Reshaping a nanobody against a GYD domain-containing protein

The surface this nanobody covers is a largely nonpolar patch of helix and strand, rich in methionine and bordered by charged side chains. It belongs to a GYD domain-containing protein from a Deltaproteobacteria bacterium. All structures and binding effects described here are computed, and none has been measured.

Target sequence: MIQINNAKLLKGYDHWKNEFEKESNIQMRERAGIKVLAYGWNEERERMYSVVEIESPESVKQVLMSPEGMQAIQDAGVDMTSMEMIPLT

Starting nanobody: EVQLVESGGGLVQAGGSLRLSCAASGSISDVFARRWYRQAPGKQRELVASIIFNGITKYVDSVKGRFTISRDNAENTLYLQMNSLKPEDTAVYYCWDLVVSEYIRDYWGQGTQVTVSS

Computed backbone of the complex, before any changes:
Amino acid sequence: MIQINNAKLLKGYDHWKNEFEKESNIQMRERAGIKVLAYGWNEERERMYSVVEIESPESVKQVLMSPEGMQAIQDAGVDMTSMEMIPLT
Amino acid sequence: EVQLVESGGGLVQAGGSLRLSCAASGSISDVFARRWYRQAPGKQRELVASIIFNGITKYVDSVKGRFTISRDNAENTLYLQMNSLKPEDTAVYYCWDLVVSEYIRDYWGQGTQVTVSS
């Protein structure tokens, strides 16, 4: 299934992008069955957007709701209290 | 399927307090985030407060120190304690859940009116 994620960033887009593109984070997403289709910054809304294809909602749990995933997300500066997840069918 | 029902709204004088409740039908073990939004007449809906699955909270600046989001997982209920109310807090307040289970879906309540008179 395809999903649009978006959130505010606490450490800026360049910092987020560097963390998002780290090999360890790429491998974490690949192990969880998450394929990144697109990502970027929306200037007007001041939010990061990403479009992902996920094998199952378990992939989201493995990354977002795990201690390791939460640490990676925090290091990237994602404000999780602002997170939106929009599934496309 | 999850249904969200808000209660506790009403008319209150400025400086007063109200406690909003949001009862959820369904399991909350798969809830990633729960939020309160509000919408005043002629304005866009805005985030008021958020709590995520591990208890981390955040508030819009205009309510910090006055509003408290909390939850009771045993009763499957979300709360918003609103103290030191101001006329600008007048709005319809909505409960919102983001569920991550065998599916990913958000749910909205129908809203409860809060009116703060000067």
């Amino acid at each position: 299934m395809i999903q649009i994620n978006n959130a505010k960033l606490l450490k800026g887009y360049d910092h987020w992008k560097n963390e998002f593109e780290k090999e360890s984070n790429i491998q974490m997403r690949e192990r969880a069955g998450i394929k990144v289709l697109a990502y970027g910054w929306n200037e007007e809304r001041e939010r990061m957007y990403s479009v992902v294809e996920i094998e199952s909602p378990e992939s989201v749990k493995q990354v977002l709701m795990s201690p390791e995933g939460m640490q990676a997300i925090q290091d990237a500066g994602v404000d999780m209290t602002s997170m939106e997840m929009i599934p496309l069918t | 399927e999850v249904q969200l029902v808000e209660s506790g709204g009403g008319l209150v004088q400025a400086g007063g307090s109200l406690r909003l409740s949001c009862a959820a039908s369904g399991s909350i073990s798969d809830v990633f985030a729960r939020r309160w939004y509000r919408q005043a007449p002629g304005k866009q809906r805005e985030l008021v407060a958020s709590i995520i699955f591990n208890g981390i909270t955040k508030y819009v600046d205009s309510v910090k120190g006055r509003f408290t989001i909390s939850r009771d997982n045993a009763e499957n209920t979300l709360y918003l304690q609103m103290n030191s109310l101001k006329p600008e807090d007048t709005a319809v307040y909505y409960c919102w859940d983001l569920v991550v289970s065998e599916y990913i879906r958000d749910y909205w309540g129908q809203g409860t009116q809060v009116t703060v008179s000067s």

Residues are numbered sequentially along each chain, without an antibody numbering scheme. Target residues are labelled as such, and all others belong to the binder. Each mutant is built on and compared with the incumbent, the best design so far.

What does L98→V do in CDR3?

Prediction: It is expected to reduce affinity sharply. L98 rests against target M85, on a strand, and the mutant has no reliable binding pose. Valine is also nonpolar but probably too short to reach the methionine.

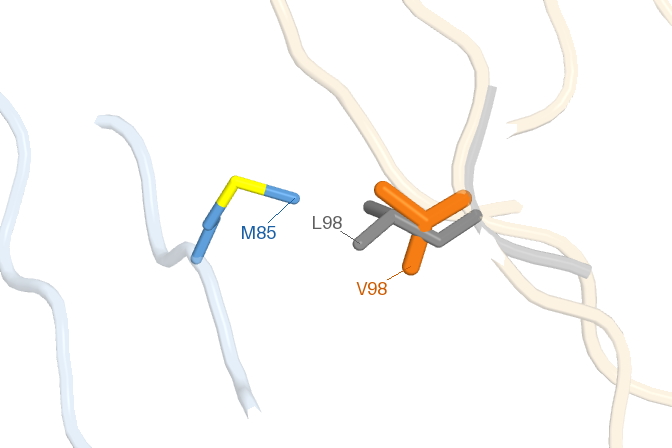
L98→V beside target M85, with the old side chain gray, the new one orange and the target blue, as in all the close-ups. Dashes in these pictures mark polar contacts in a single prediction; only those that persist from model to model count as bonds in the text.

How does S101→D fare in the same loop?

Prediction: This is a poorer predicted binder. S101 only grazes target P57 and K61, and with aspartate no dependable pose emerges. An acid near a lysine might seem attractive, but these faint contacts do not explain the loss.

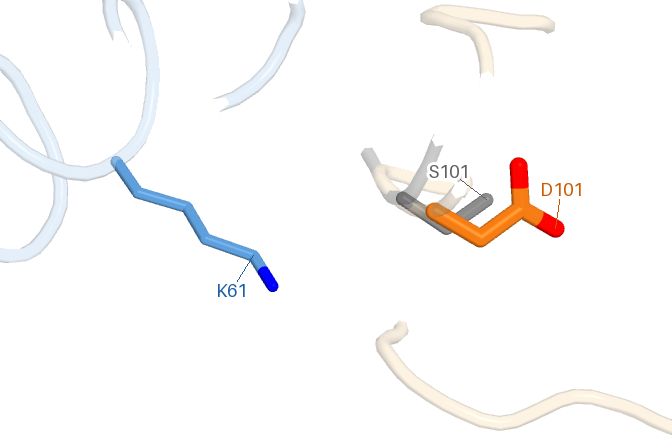
S101→D with target K61.

What happens with Y103→G, further along CDR3?

Prediction: The replacement is predicted to be strongly deleterious. Y103 makes only glancing contact with target P57, yet the mutant cannot be placed with confidence. Glycine may leave the loop too flexible.

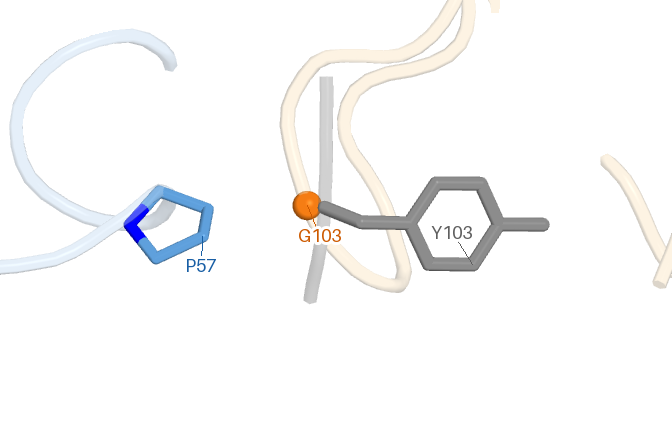
Y103→G with target P57.

What is the effect of R35→Y in CDR1?

Prediction: A large drop in affinity is expected. R35 hydrogen-bonds to the backbone of target T81 and M83, and the mutant has no convincing pose. Arginine offers several donors on a long, flexible arm, which tyrosine's rigid ring and single hydroxyl probably cannot imitate.

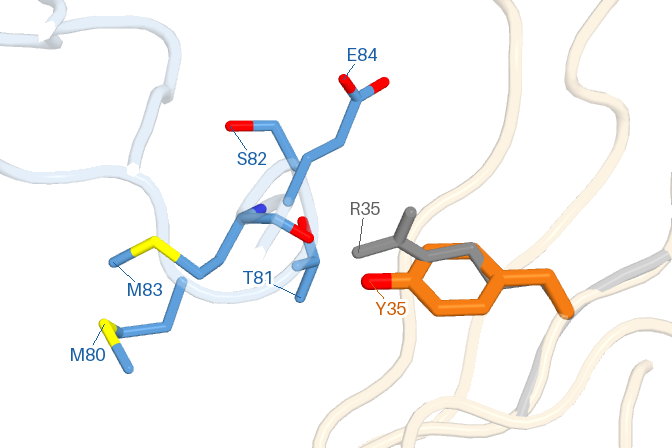
R35→Y laid onto the incumbent's pose, with target M80, T81, S82, M83 and E84.

And K58→L in CDR2?

Prediction: The mutant is a much poorer predicted binder, with an uncertain pose. K58 lies against target D79 and T81 and forms a salt bridge with D79. Leucine cannot pair with that acid, which suggests that the charge matters.

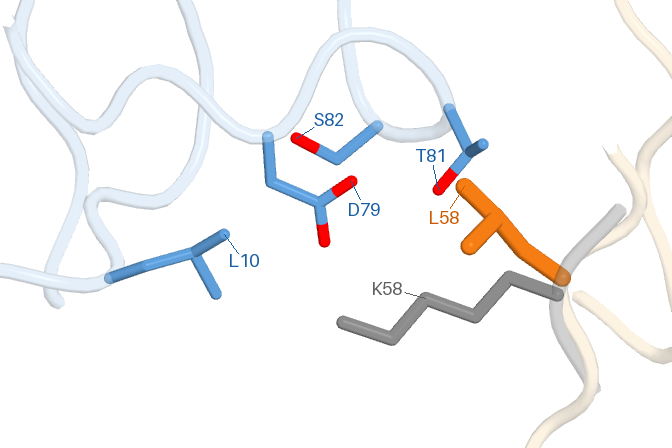
K58→L laid onto the incumbent's pose, with target L10, D79, T81 and S82.

What comes of S101→G/Y103→E in CDR3?

Prediction: The pair is expected to enhance affinity and becomes the incumbent. Both positions still just brush target P57, and position 101 no longer grazes target K61. Elsewhere V100 gains packing on target P57, while K58 loses its packing on target D79. The loop may settle differently, but neither replacement can be credited alone.

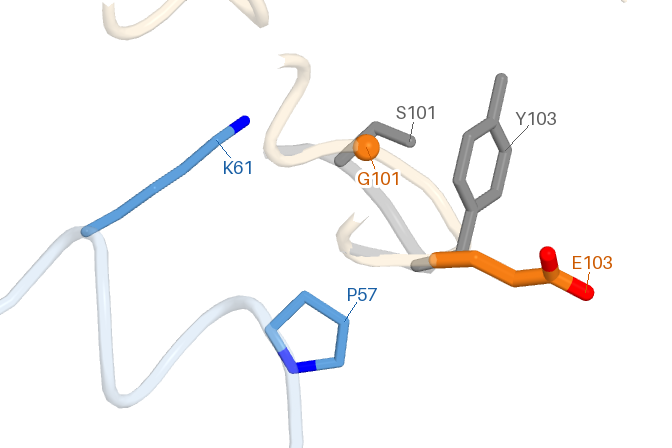
S101→G/Y103→E with target P57 and K61.

Where does G101→I lead?

Prediction: It is predicted to be highly deleterious. G101 hardly meets target P57, and isoleucine leaves the complex without a trustworthy pose. Together with the aspartate result, this suggests that the loop prefers a very small residue here.

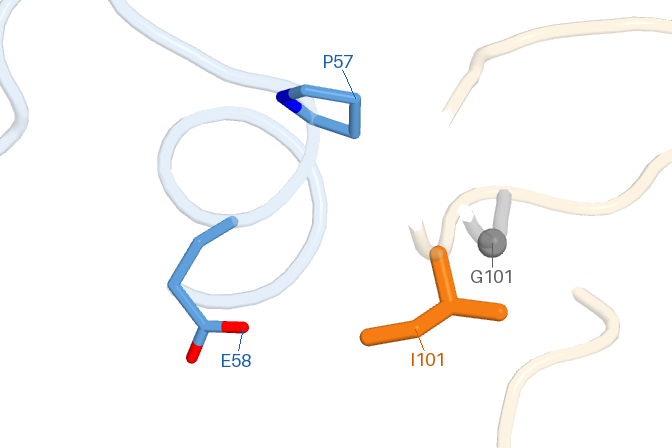
G101→I with target P57 and E58.

How does the neighbouring E102→D compare?

Prediction: The replacement is predicted to be neutral, and the incumbent stays. Either acid only skims target P57. Keeping the charge while shortening a peripheral side chain apparently changes little.

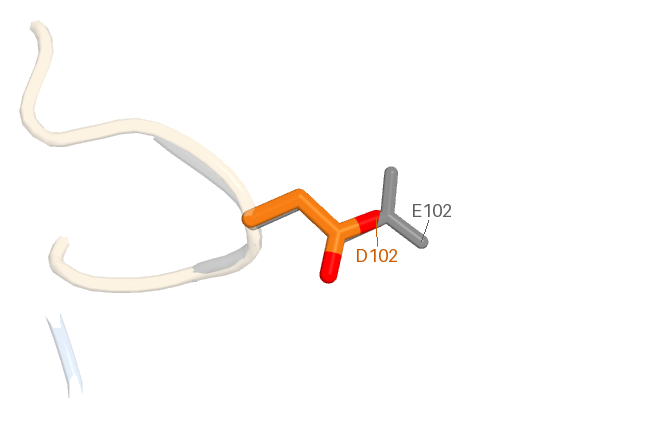
E102→D, with no target residue near enough to be drawn.

What about D30→E/L98→Y, spanning CDR1 and CDR3?

Prediction: Affinity is expected to fall steeply. In the incumbent, D30 forms a salt bridge with target K61 and L98 leans on target M85, whereas the mutant has no reliable pose. The longer acid could misalign the charge pair, or tyrosine could crowd the strand, and the two effects cannot be separated.

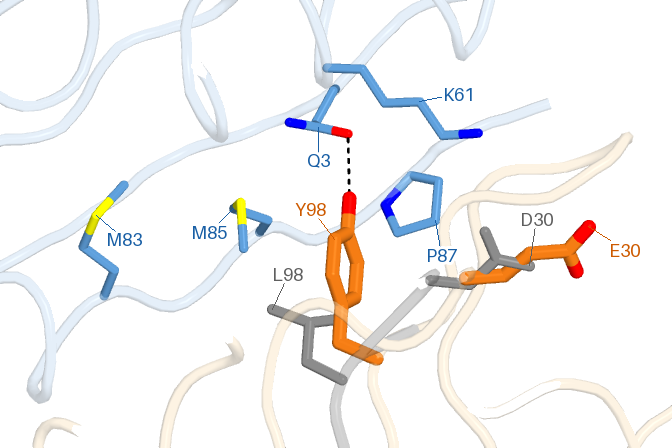
D30→E/L98→Y with target Q3, K61, M83, M85 and P87.

What does V100→F do in CDR3?

Prediction: This is a better predicted binder and takes over as the incumbent. V100 contacts target P57, V60 and K61, while F100 keeps K61 and reaches target M65 and M85. R105 also gains contact with target P87, though F32 gives up target M85. An aromatic ring packs well against flexible methionines, and here it plausibly spans the space between helix and strand.

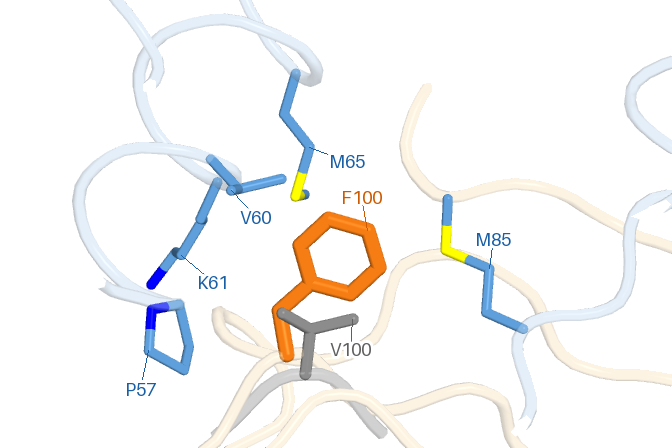
V100→F with target P57, V60, K61, M65 and M85.

How does R35→S fare in CDR1?

Prediction: It is expected to reduce affinity greatly. Besides bonding to the backbone of target T81 and M83, R35 now lies against target S82. The serine mutant has no dependable pose, probably because its hydroxyl falls well short of that backbone.

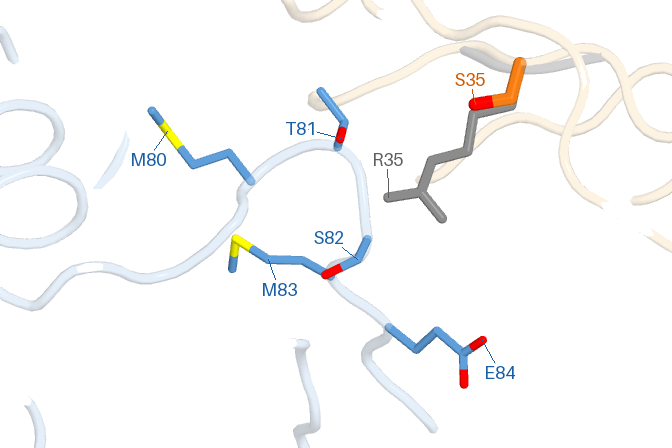
R35→S laid onto the incumbent's pose, with target M80, T81, S82, M83 and E84.

What does L98→V do with F100 present?

Prediction: It is predicted to be strongly deleterious here too. Leucine's contact with target M85 goes, and valine finds no stable partner. F100 also leaves M85 and picks up target V60 and L64, while F32 gains target L64. These new contacts apparently cannot make up for uncovering the methionine.

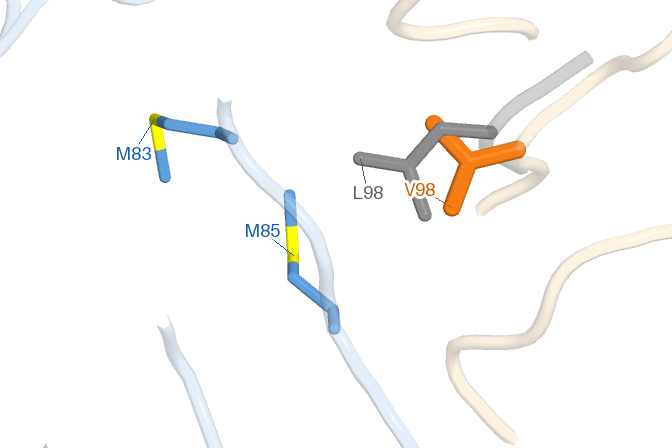
L98→V with target M83 and M85.

What follows from D106→E in CDR3?

Prediction: The mutant is a far poorer predicted binder. D106 is only marginally in touch with target M85, and glutamate holds no lasting contact with the target. So small a change in contacts does not account for the size of the loss.

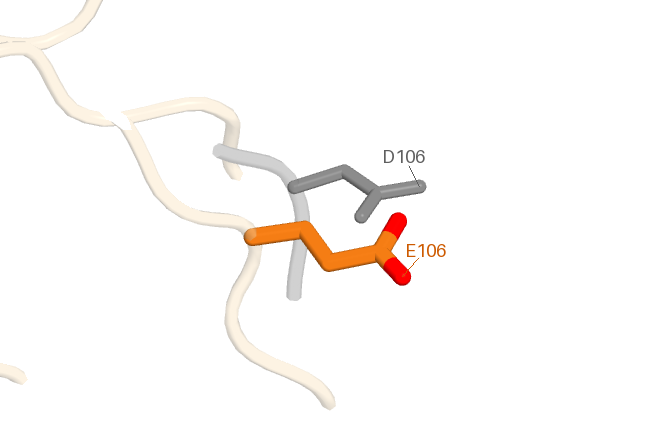
D106→E, with no target residue close enough to be shown.

How does E103→D/I104→V in CDR3 turn out?

Prediction: The pair is expected to reduce affinity. I104 nestles among target Q3, I54, P57, V60 and M85, of which valine keeps only P57 and M85. Position 103 still grazes target M1 and P57 but no longer P87. F32 trades target M65 for L64 and M85, and D30 adds packing on target K61. Thinner packing at 104 is a plausible cause, though the replacements are not tested separately.

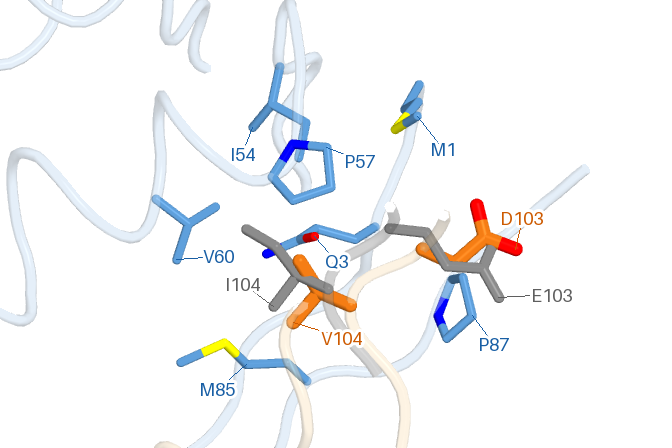
E103→D/I104→V with target M1, Q3, I54, P57, V60, M85 and P87.

What is the effect of I52→V in CDR2?

Prediction: It is predicted to be highly beneficial, and the mutant becomes the incumbent. I52 at this stage packs against target M80, while V52 meets both M80 and target T81. The smaller side chain may let CDR2 sit closer to this short helical stretch.

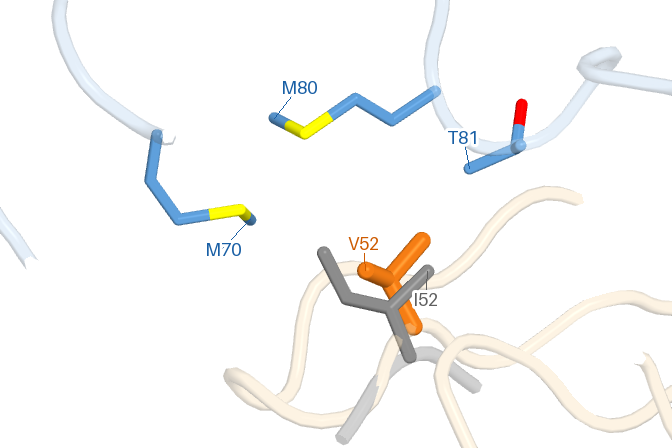
I52→V with target M70, M80 and T81.

And V52→L at the same position?

Prediction: A large reduction in affinity is expected. Leucine contacts target M80 and T81 just as valine does, but F32 loses its packing on M80 and S50 its packing on T81. Since valine also outdoes isoleucine, extra bulk here probably holds the neighbours away from the target.

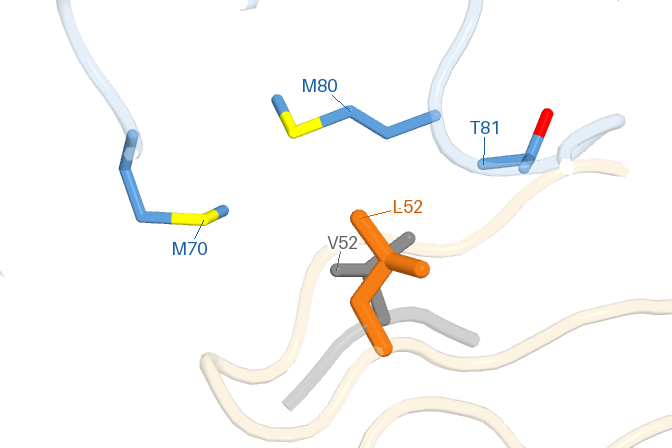
V52→L with target M70, M80 and T81.

What happens with F32→Q in CDR1?

Prediction: This is a much poorer predicted binder. F32 sits among target M70, M80 and M83, and with glutamine no credible pose is found. A polar amide is probably a poor substitute for an aromatic ring in so oily a site.

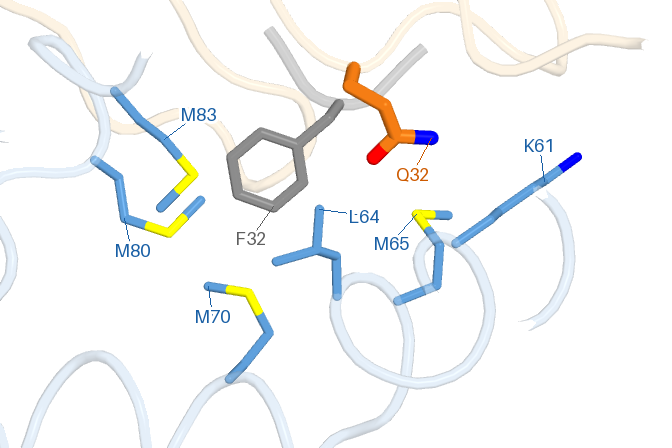
F32→Q with target K61, L64, M65, M70, M80 and M83.

How does R35→S behave alongside V52?

Prediction: It is again predicted to be severely deleterious. The hydrogen bonds to the backbone of target T81 and M83 disappear, as does the packing on target S82, and serine makes no consistent contact in their place. The improved CDR2 does not seem to make arginine dispensable.

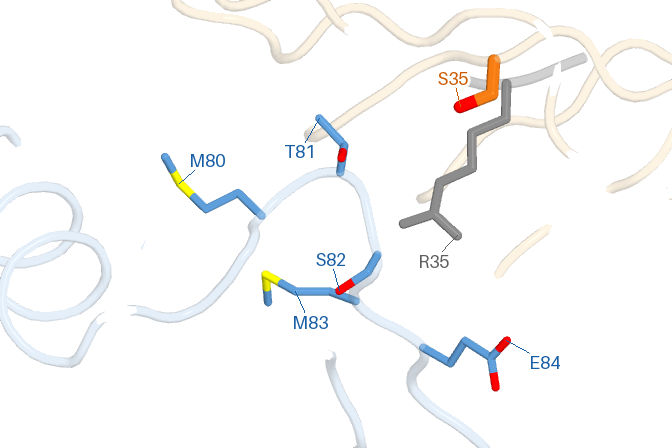
R35→S with target M80, T81, S82, M83 and E84.

What does F100→I do in CDR3?

Prediction: It is expected to reduce affinity substantially. Isoleucine keeps target K61 and M85 but exchanges target M65 for P57 and V60, much as valine sits. F32 shifts from target M70 to L64 and M85, and R105 loses target P87. Both branched side chains tried here miss M65, suggesting that the ring's reach and shape count for more than hydrophobicity alone.

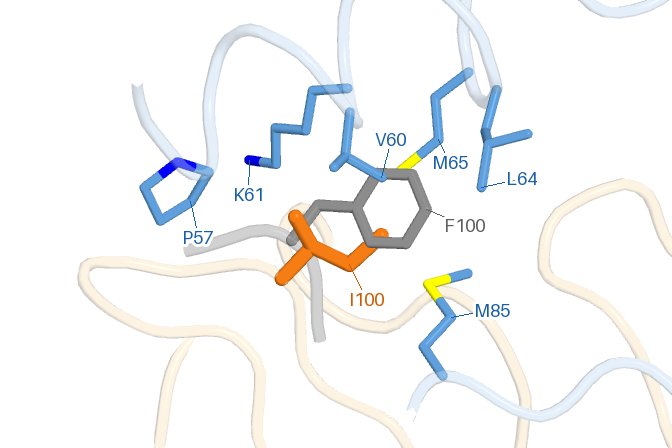
F100→I with target P57, V60, K61, L64, M65 and M85.

The best design overall carries I52→V/V100→F/S101→G/Y103→E. It is a far better predicted binder than the starting nanobody, and its interface is modelled with confidence.

Final nanobody: EVQLVESGGGLVQAGGSLRLSCAASGSISDVFARRWYRQAPGKQRELVASIVFNGITKYVDSVKGRFTISRDNAENTLYLQMNSLKPEDTAVYYCWDLVFGEEIRDYWGQGTQVTVSS

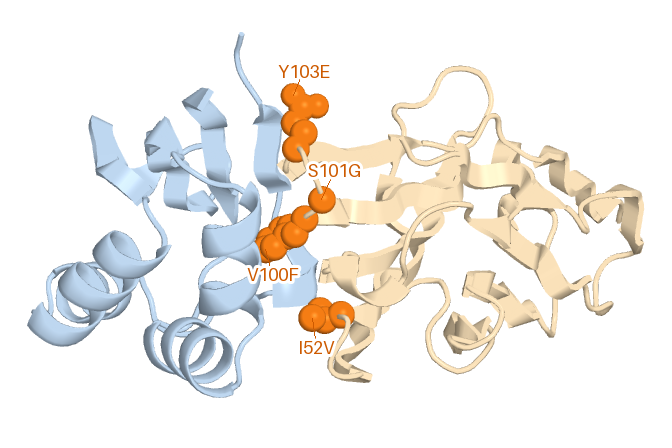
The whole final complex, with the target pale blue, the binder pale orange and the side chains that differ from the start as orange spheres.

For this target, the predictions favor closely fitted nonpolar side chains over the methionines. Aromatic F32 covers target M70, M80 and M83, and aromatic F100 joins target K61, M65 and M85. F53, which is never varied, lies on target M65 and M70. L98 and probably I104 need their full length around target M85, whereas position 52 does best with a compact valine against target M80 and T81.

Around that core, they favor R35 donating hydrogen bonds to the backbone of target T81 and M83, and K58 pairing with target D79. D30 pairs with target K61 and S50 bonds to the backbone of target T81, though neither is tested alone. In CDR3, G101 and E103 are favored as a pair, and either acid serves at 102.

The predictions argue against a polar amide at 32, replacing R35, removing the charge at 58, shortening L98, extra bulk at 52 or 101, and valine or isoleucine at 100. Glycine at 103 and glutamate at 106 are also disfavored, so a position that scarcely meets the target is not necessarily free to change.